# Designing a minibinder for a PASTA domain-containing protein

The target is a PASTA domain-containing protein from Methanosarcinaceae, possibly just one domain of it.

Target sequence: MKAQLEQRLKELKNEYGSGQKTLGNIETALAELEARKEKLNETLLRISGAIEVLEEVLGVESEVSAPETSGTGETESENSVEVPSVIRKPLDHARKILEDAGLTVGEVTEKSIFVAGIHFGDVVQQEPKRETKVKPGSTVNLVIAAKGKFKPDLSADSTLCPFSKH

Starting minibinder: DTAEELKKLLELIREMIKQNLDNIDVLIDILRDGDDDDPEELEKMVEKTVEENDKDLSELAKKVEKLIKKILKERS

Structure prediction before any mutation:
């Protein structure tokens, strides 16, 4: 009985205190994401090692594709401008924001990104990051979200190995 | 050959893990940069993305496990 009342009060308190609670939840979410990232990196190393062993045993050439891009930022400060954030903005808006700040759009590359709430064409990475001080006219390299071309063929049945049930 | 199928599945898992890492990096940047956004929507974005990523990886891991068991049976 009393526990039910306390639960209802907690629910009401959450609605009114959402701003403060949300700040703590964001930091908790960041910590969880970093932990997931470390776990995935560990798994990635093990999978890569297993593939290398299989390649040696099979003598099969692995398909290695994906152009690698490296952003290079120049940082020499005589005068400096802070790089604005253009994350989650469409490329056209990002270009305007950077030009208004006295910066130049450098390389624009595409990355296959599947994040809820991100639309294709939105900027998902920038280099240099927001609030980085650079000289006026410096280039800012952008990565935009592209269509999910690199989604595994899980839904396409073309991977079919478990499908030979005859 | 079953070993070739296992290699292909592991390559798919590798690429999906790389995809998930990229998604996580984007989420981290959005959370740190989201001064103008509704924090509750940011939390939903994270939850939904992570749930979908975990589901996809779990399905692939199950396929690999089945294939490994099949290989061990055929080679015995």
């Amino acid at each position: 009985m009393k526990a039910q009342l306390e639960q209802r009060l907690k629910e009401l308190k959450n609605e009114y205190g959402s701003g403060q609670k949300t700040l703590g939840n964001i930091e908790t979410a960041l910590a969880e994401l970093e932990a997931r990232k470390e776990k995935l990196n560990e798994t990635l190393l093990r999978i890569s090692g297993a593939i290398e062993v299989l390649e040696e045993v099979l003598g099969v050439e692995s398909e290695v594709s994906a152009p690698e891009t490296s952003g290079t930022g120049e940082t020499e400060s005589e005068n400096s401008v802070e790089v604005p954030s253009v994350i989650r903005k469409p490329l056209d808006h990002a270009r305007k924001i950077l030009e208004d700040a006295g910066l130049t759009v450098g390389e624009v590359t595409e990355k296959s990104i599947f994040v809820a709430g991100i639309h294709f064409g939105d900027v998902v990475q920038q280099e240099p990051k927001r609030e980085t001080k650079v000289k006026p006219g410096s280039t800012v390299n952008l990565v935009i979200a592209a269509k999910g071309k690199f989604k595994p063929d899980l839904s396409a049945d073309s991977t079919l190995c478990p499908f030979s049930k005859h | 050959d079953t070993a070739e199928e296992l290699k292909k599945l592991l390559e798919l898992i590798r690429e999906m893990i790389k995809q998930n890492l990229d998604n996580i990096d984007v989420l981290i940047d959005i959370l740190r940069d989201g001064d103008d956004d509704d924090p509750e929507e940011l939390e939903k974005m994270v939850e939904k993305t992570v749930e979908e990523n975990d589901k996809d990886l779990s399905e692939l891991a199950k396929k690999v496990e089945k294939l490994i068991k099949k290989i061990l049976k055929e080679r015995s």

Every structure and outcome here comes from computation rather than laboratory measurement.

## 1. L31I and V46F

Q: What do L31I and V46F do to the starting binder?

A: Together they are expected to hurt. Ile31 keeps the target's Ile26 and Leu30 but loses Ala29. Phe46, on the binder's second helix, still meets target Leu33 and adds Ala29 and Glu32. Its ring may crowd the fit against this target helix, though either substitution could be responsible. The starting design remains the incumbent.

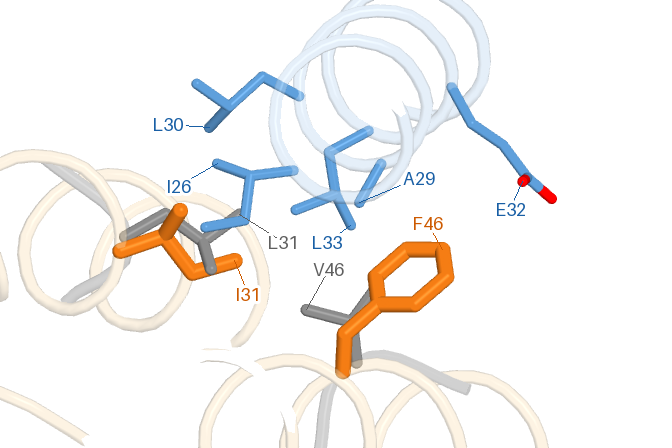
L31I and V46F near target Ile26, Ala29, Leu30, Glu32 and Leu33, with old side chains gray, new ones orange and target residues blue. Throughout, dashed lines are the polar contacts of just the one model drawn; the text follows the consensus of the predictions, so the two can differ.

## 2. A3M and D33Y

Q: How does the binder fare with A3M and D33Y, at opposite ends of its first helix?

A: The modelled interaction gets stronger. Met3 only grazes target Leu54 and Leu58, where alanine rested on Leu58. Tyr33 gives up aspartate's salt bridge to target Arg130 but lies against Lys129 and Arg130, while its backbone hydrogen-bonds to Ser85. An aromatic ring may suit those long side chains, although its contribution is not isolated. This mutant becomes the incumbent.

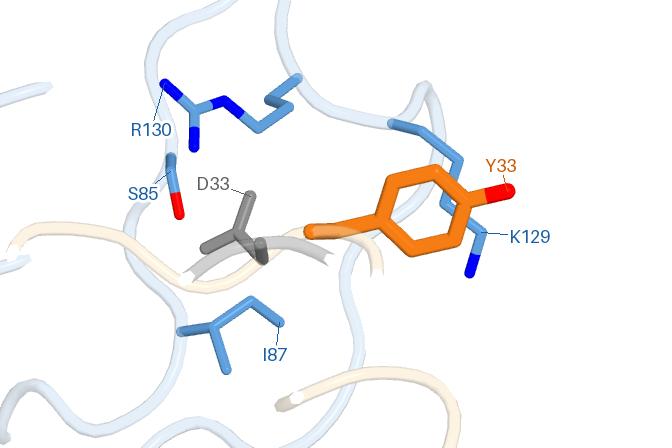
D33Y with target Ser85, Ile87, Lys129 and Arg130.

## 3. L21H and I28F

Q: What happens when L21H and I28F put rings on the first helix?

A: The calculation disfavors the pair. Leu21 nestled against target Lys37, Leu40 and Asn41, which the more polar histidine hardly reaches. Phe28 retains target Leu30 and Leu33 but loses Glu34. The binder shifts, suggesting that at least one ring fits poorly, and neither is kept.

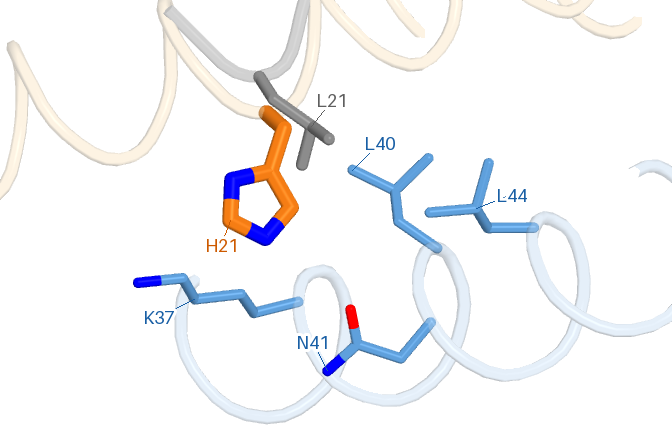
L21H with target Lys37, Leu40, Asn41 and Leu44.

## 4. L12I and I28V

Q: Do the conservative substitutions L12I and I28V matter?

A: They are predicted to be neutral. Ile12 loses leucine's contact with target Phe150, while the shorter Val28 holds Leu30 and Leu33 but not Glu34. The lost contacts seem dispensable, and the incumbent stays.

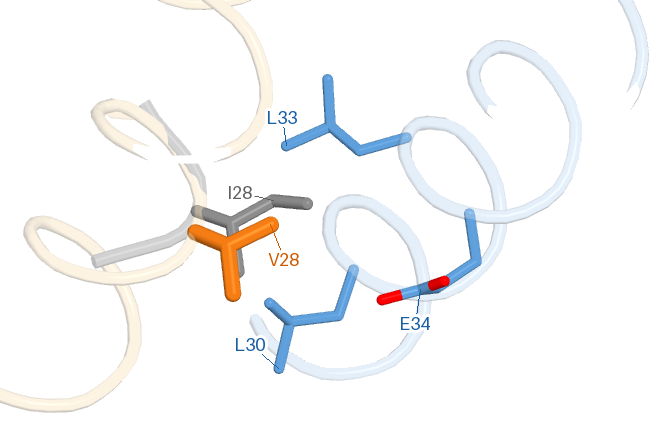
I28V with target Leu30, Leu33 and Glu34.

## 5. L31I and E43L

Q: What comes of pairing L31I with E43L?

A: This mutant is favored by the calculation. Ile31 keeps target Leu30 and loses Ile26. Glu43 had no lasting contact in the incumbent, whereas Leu43 settles against target Asn25 and Ile26. Covering that nonpolar isoleucine from the second helix plausibly helps, though neither substitution is tested alone. Both enter the new incumbent.

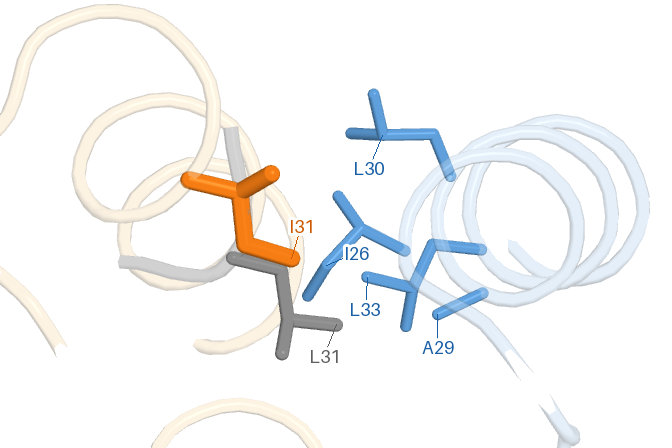
L31I with target Ile26, Ala29, Leu30 and Leu33.

## 6. E15L and E52D

Q: What is the effect of E15L with E52D?

A: The modelled interaction is essentially unchanged. Leu15 leans on target Phe150 as glutamate did, so a more hydrophobic partner for that ring brings no evident gain. Position 52 has no stable target contact with either acid. Neither substitution is adopted.

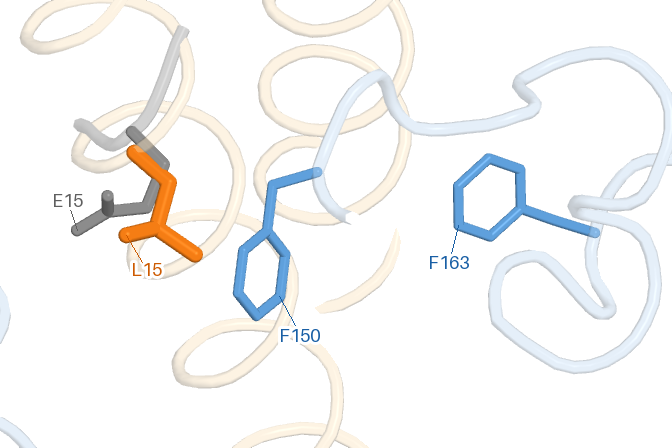
E15L with target Phe150 and Phe163.

## 7. L21F and Y33R

Q: How do L21F and Y33R compare with the incumbent?

A: They are predicted to be strongly deleterious. Phe21 retains only Lys37 of leucine's three target partners. Arg33 forms a salt bridge with target Glu127 and a hydrogen bond to the Gln126 backbone, but loses Ser85 and Arg130, and the binder moves. A rigid ring at 21 or a positive charge near target Lys129 and Arg130 could be the cause. Both are discarded.

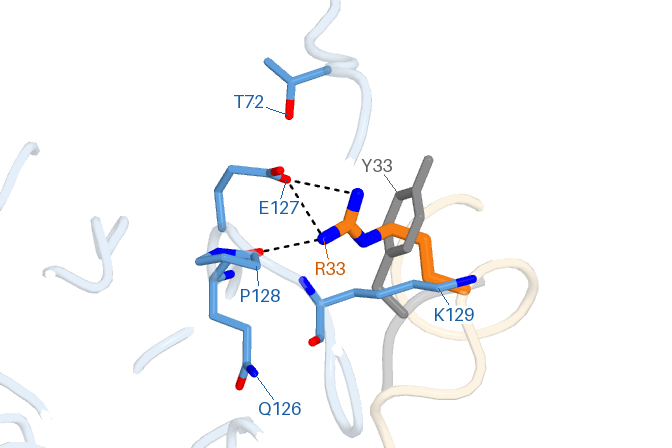
Y33R with target Thr72, Gln126, Glu127, Pro128 and Lys129, the old binder overlaid on the new pose.

## 8. I17F

Q: What does the single substitution I17F do?

A: It is expected to hurt. Ile17 sits against target Leu40, Thr43 and Leu44, and phenylalanine trades Leu44 for Ile47. The binder's Leu10 and Ile13 both lose Ile47, suggesting that the bulky ring displaces its neighbors from this hydrophobic stripe. Ile17 stays.

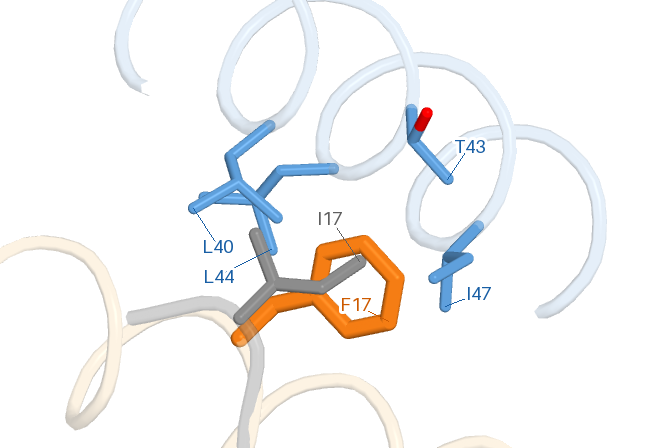
I17F with target Leu40, Thr43, Leu44 and Ile47.

## 9. N23E

Q: How does a negative charge, introduced by N23E, affect the design?

A: It is predicted to be beneficial. Like asparagine, Glu23 hydrogen-bonds to the backbone of target Phe114 and touches Phe114 and Val115. It also reaches Ile113, as does the binder's Gln19, which loses a hydrogen bond to Ser112. The longer side chain may fit this loop better, and a carboxylate is a good acceptor for backbone NH groups. The mutant takes over as incumbent.

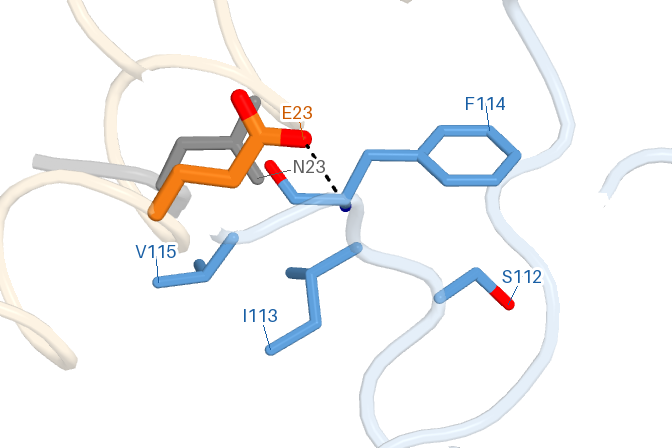
N23E with target Ser112, Ile113, Phe114 and Val115.

## 10. K7L and E11R

Q: What follows from K7L and E11R near the binder's N-terminus?

A: The calculation shows no real preference. Leu7 adds target Ile51 to lysine's contacts with Leu54, Glu55 and Leu58. Arg11 replaces a like-charge approach to target Glu55 with salt bridges to Glu55 and Glu63. These attractive-looking contacts do not explain the flat result, and the incumbent stands.

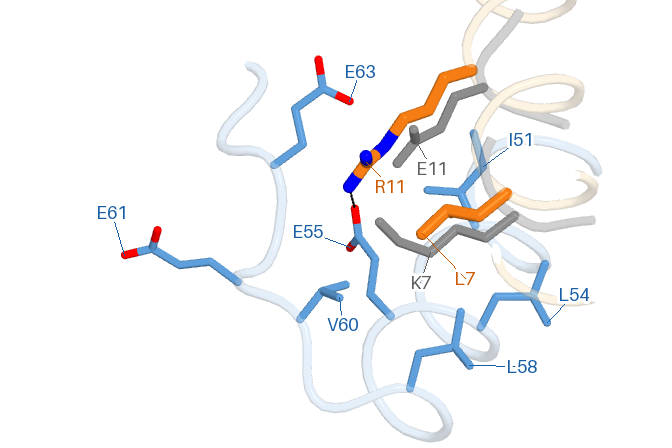
K7L and E11R with target Ile51, Leu54, Glu55, Leu58, Val60, Glu61 and Glu63.

## 11. E4L and I28T

Q: Where do E4L and I28T leave the design?

A: The predicted effect is neutral. Leu4 rests on target Leu58, which glutamate only brushed. The small, polar Thr28 loses target Glu34 and scarcely meets Leu30 and Leu33. Position 28 again seems to tolerate shrinking, unless the two effects cancel. Neither is retained.

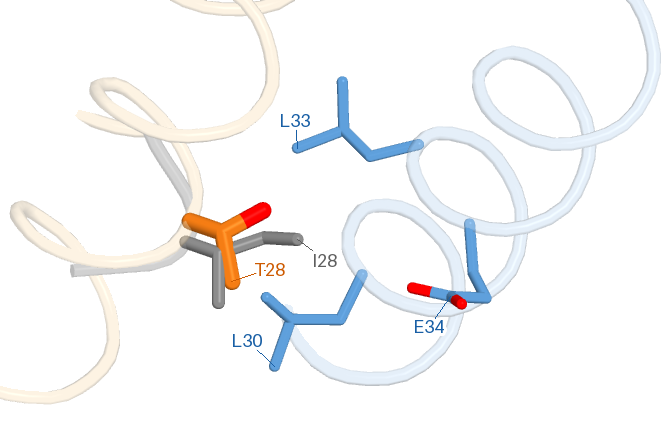
I28T with target Leu30, Leu33 and Glu34.

## 12. L21M and V50I

Q: How do L21M and V50I perform?

A: The modelled interaction holds about level. Met21 preserves leucine's contacts with target Lys37, Leu40 and Asn41, perhaps because a flexible chain adapts where histidine and phenylalanine do not. Ile50 keeps target Arg36 and adds Leu33, to no clear advantage. The incumbent is unchanged.

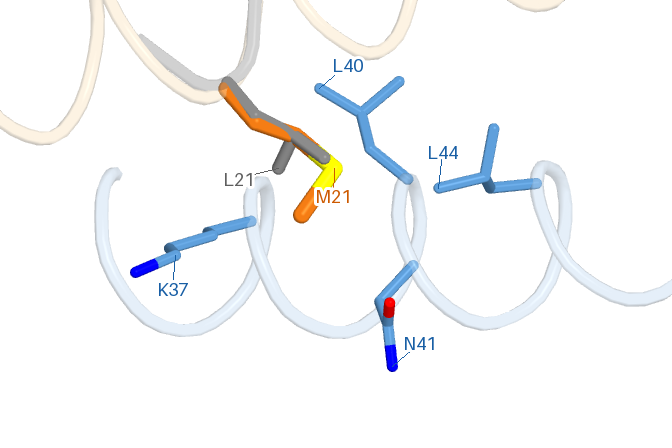
L21M with target Lys37, Leu40, Asn41 and Leu44.

## 13. I24L and I31M

Q: What about the hydrophobic exchanges I24L and I31M?

A: They are expected neither to help nor to hurt. Leu24 keeps target Arg36 and Lys37 but loses Leu33, while the longer Met31 touches Ile26 as well as Leu30. Both sites seem to allow some variation in nonpolar shape. Neither substitution goes forward.

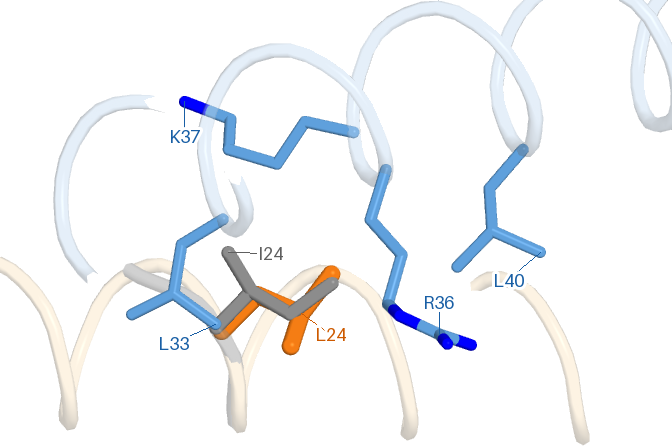
I24L with target Leu33, Arg36, Lys37 and Leu40.

## 14. L27K

Q: What happens when L27K places a lysine on the first helix?

A: The modelled interaction gets much weaker. Leu27 bridges two parts of the target, Leu33 on the helix and Val115 on the loop. Lysine loses the former and only skims the latter. The likely cost is lost packing plus a charge in nonpolar surroundings, and Leu27 stays.

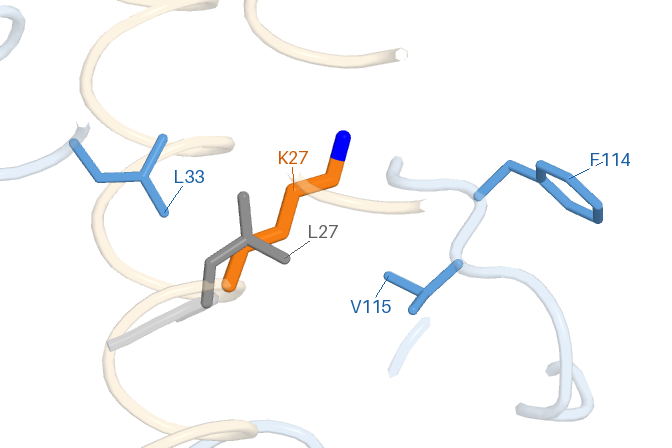
L27K with target Leu33, Phe114 and Val115.

## 15. L27T and K62R

Q: How does the design respond to L27T with K62R?

A: This mutant is disfavored by the calculation. Thr27 touches target Leu33 but falls short of Val115, while position 62 has no persistent target contact before or after. Threonine is the likelier cause, since it, like lysine, fails to span the two hydrophobic residues. The incumbent remains.

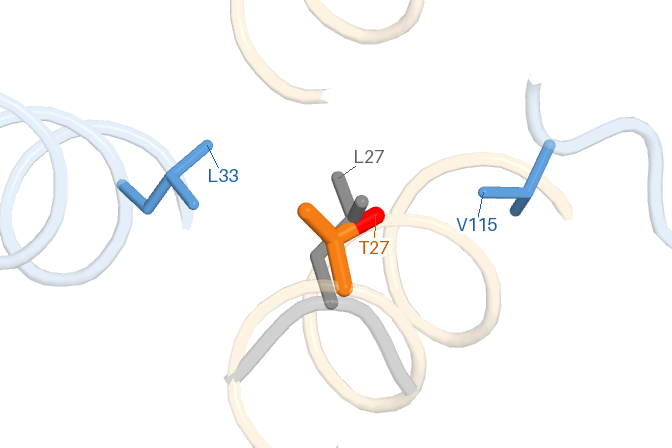
L27T with target Leu33 and Val115.

## 16. D22E and D35N

Q: What do D22E and D35N change?

A: Very little, according to the calculation. Glu22 still touches target Lys111 but lacks aspartate's salt bridge. Asn35, in the binder's connecting loop, exchanges a salt bridge with target Lys89 for hydrogen bonds to the Ser85 and Ile87 backbones. New polar contacts may offset the losses, and neither substitution is kept.

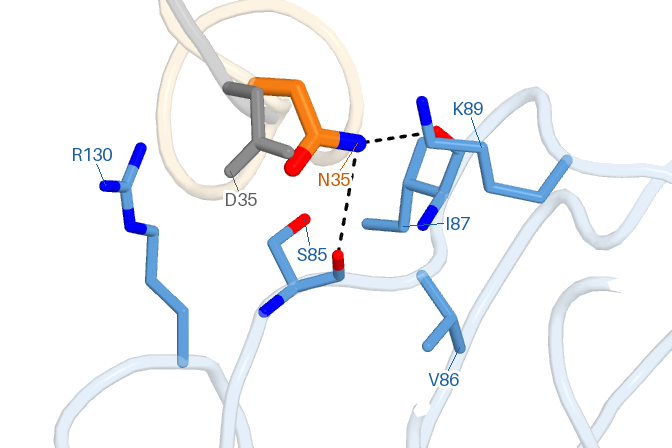
D35N with target Ser85, Val86, Ile87, Lys89 and Arg130.

## The final design

The best design overall is mutant 9, carrying A3M, N23E, L31I, D33Y and E43L. The calculation favors it by a large margin over the start and models its interface confidently.

Final sequence: DTMEELKKLLELIREMIKQNLDEIDVLIDIIRYGDDDDPEELLKMVEKTVEENDKDLSELAKKVEKLIKKILKERS

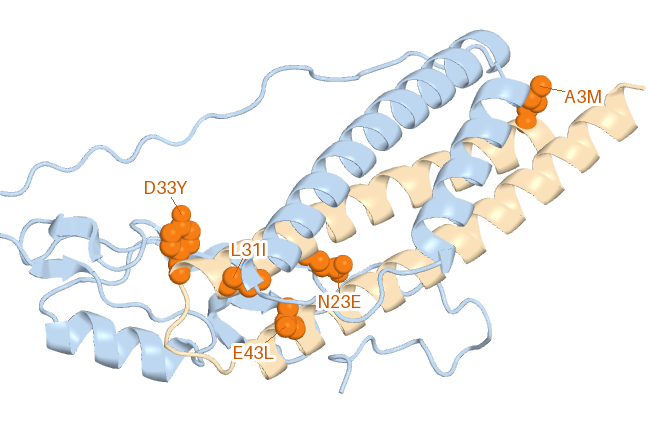
The final complex, with the target pale blue, the binder pale orange and side chains that differ from the start as orange spheres.

## What this target wants

The predictions favor aliphatic side chains along the target's long helix. Binder Leu27 matters most clearly, apparently because it is long and nonpolar enough to join target Leu33 and Val115. Isoleucine is preferred to phenylalanine at binder position 17, against target Leu40, Thr43 and Leu44, and leucine or methionine suits position 21.

At the target's loops, the predictions favor binder Glu23 beside the Phe114 backbone. Binder Tyr33, against target Lys129 and Arg130, and binder Leu43, against target Asn25 and Ile26, also belong to favored mutants, though each arrives with a second substitution.

The calculation argues against charged or small polar residues at binder position 27 and a bulky ring at 17. Rings at 21, 28 and 46 and arginine at 33 are suspect, on evidence from paired substitutions only. Extra packing or salt bridges from binder positions 4, 7 and 11 bring no clear predicted gain.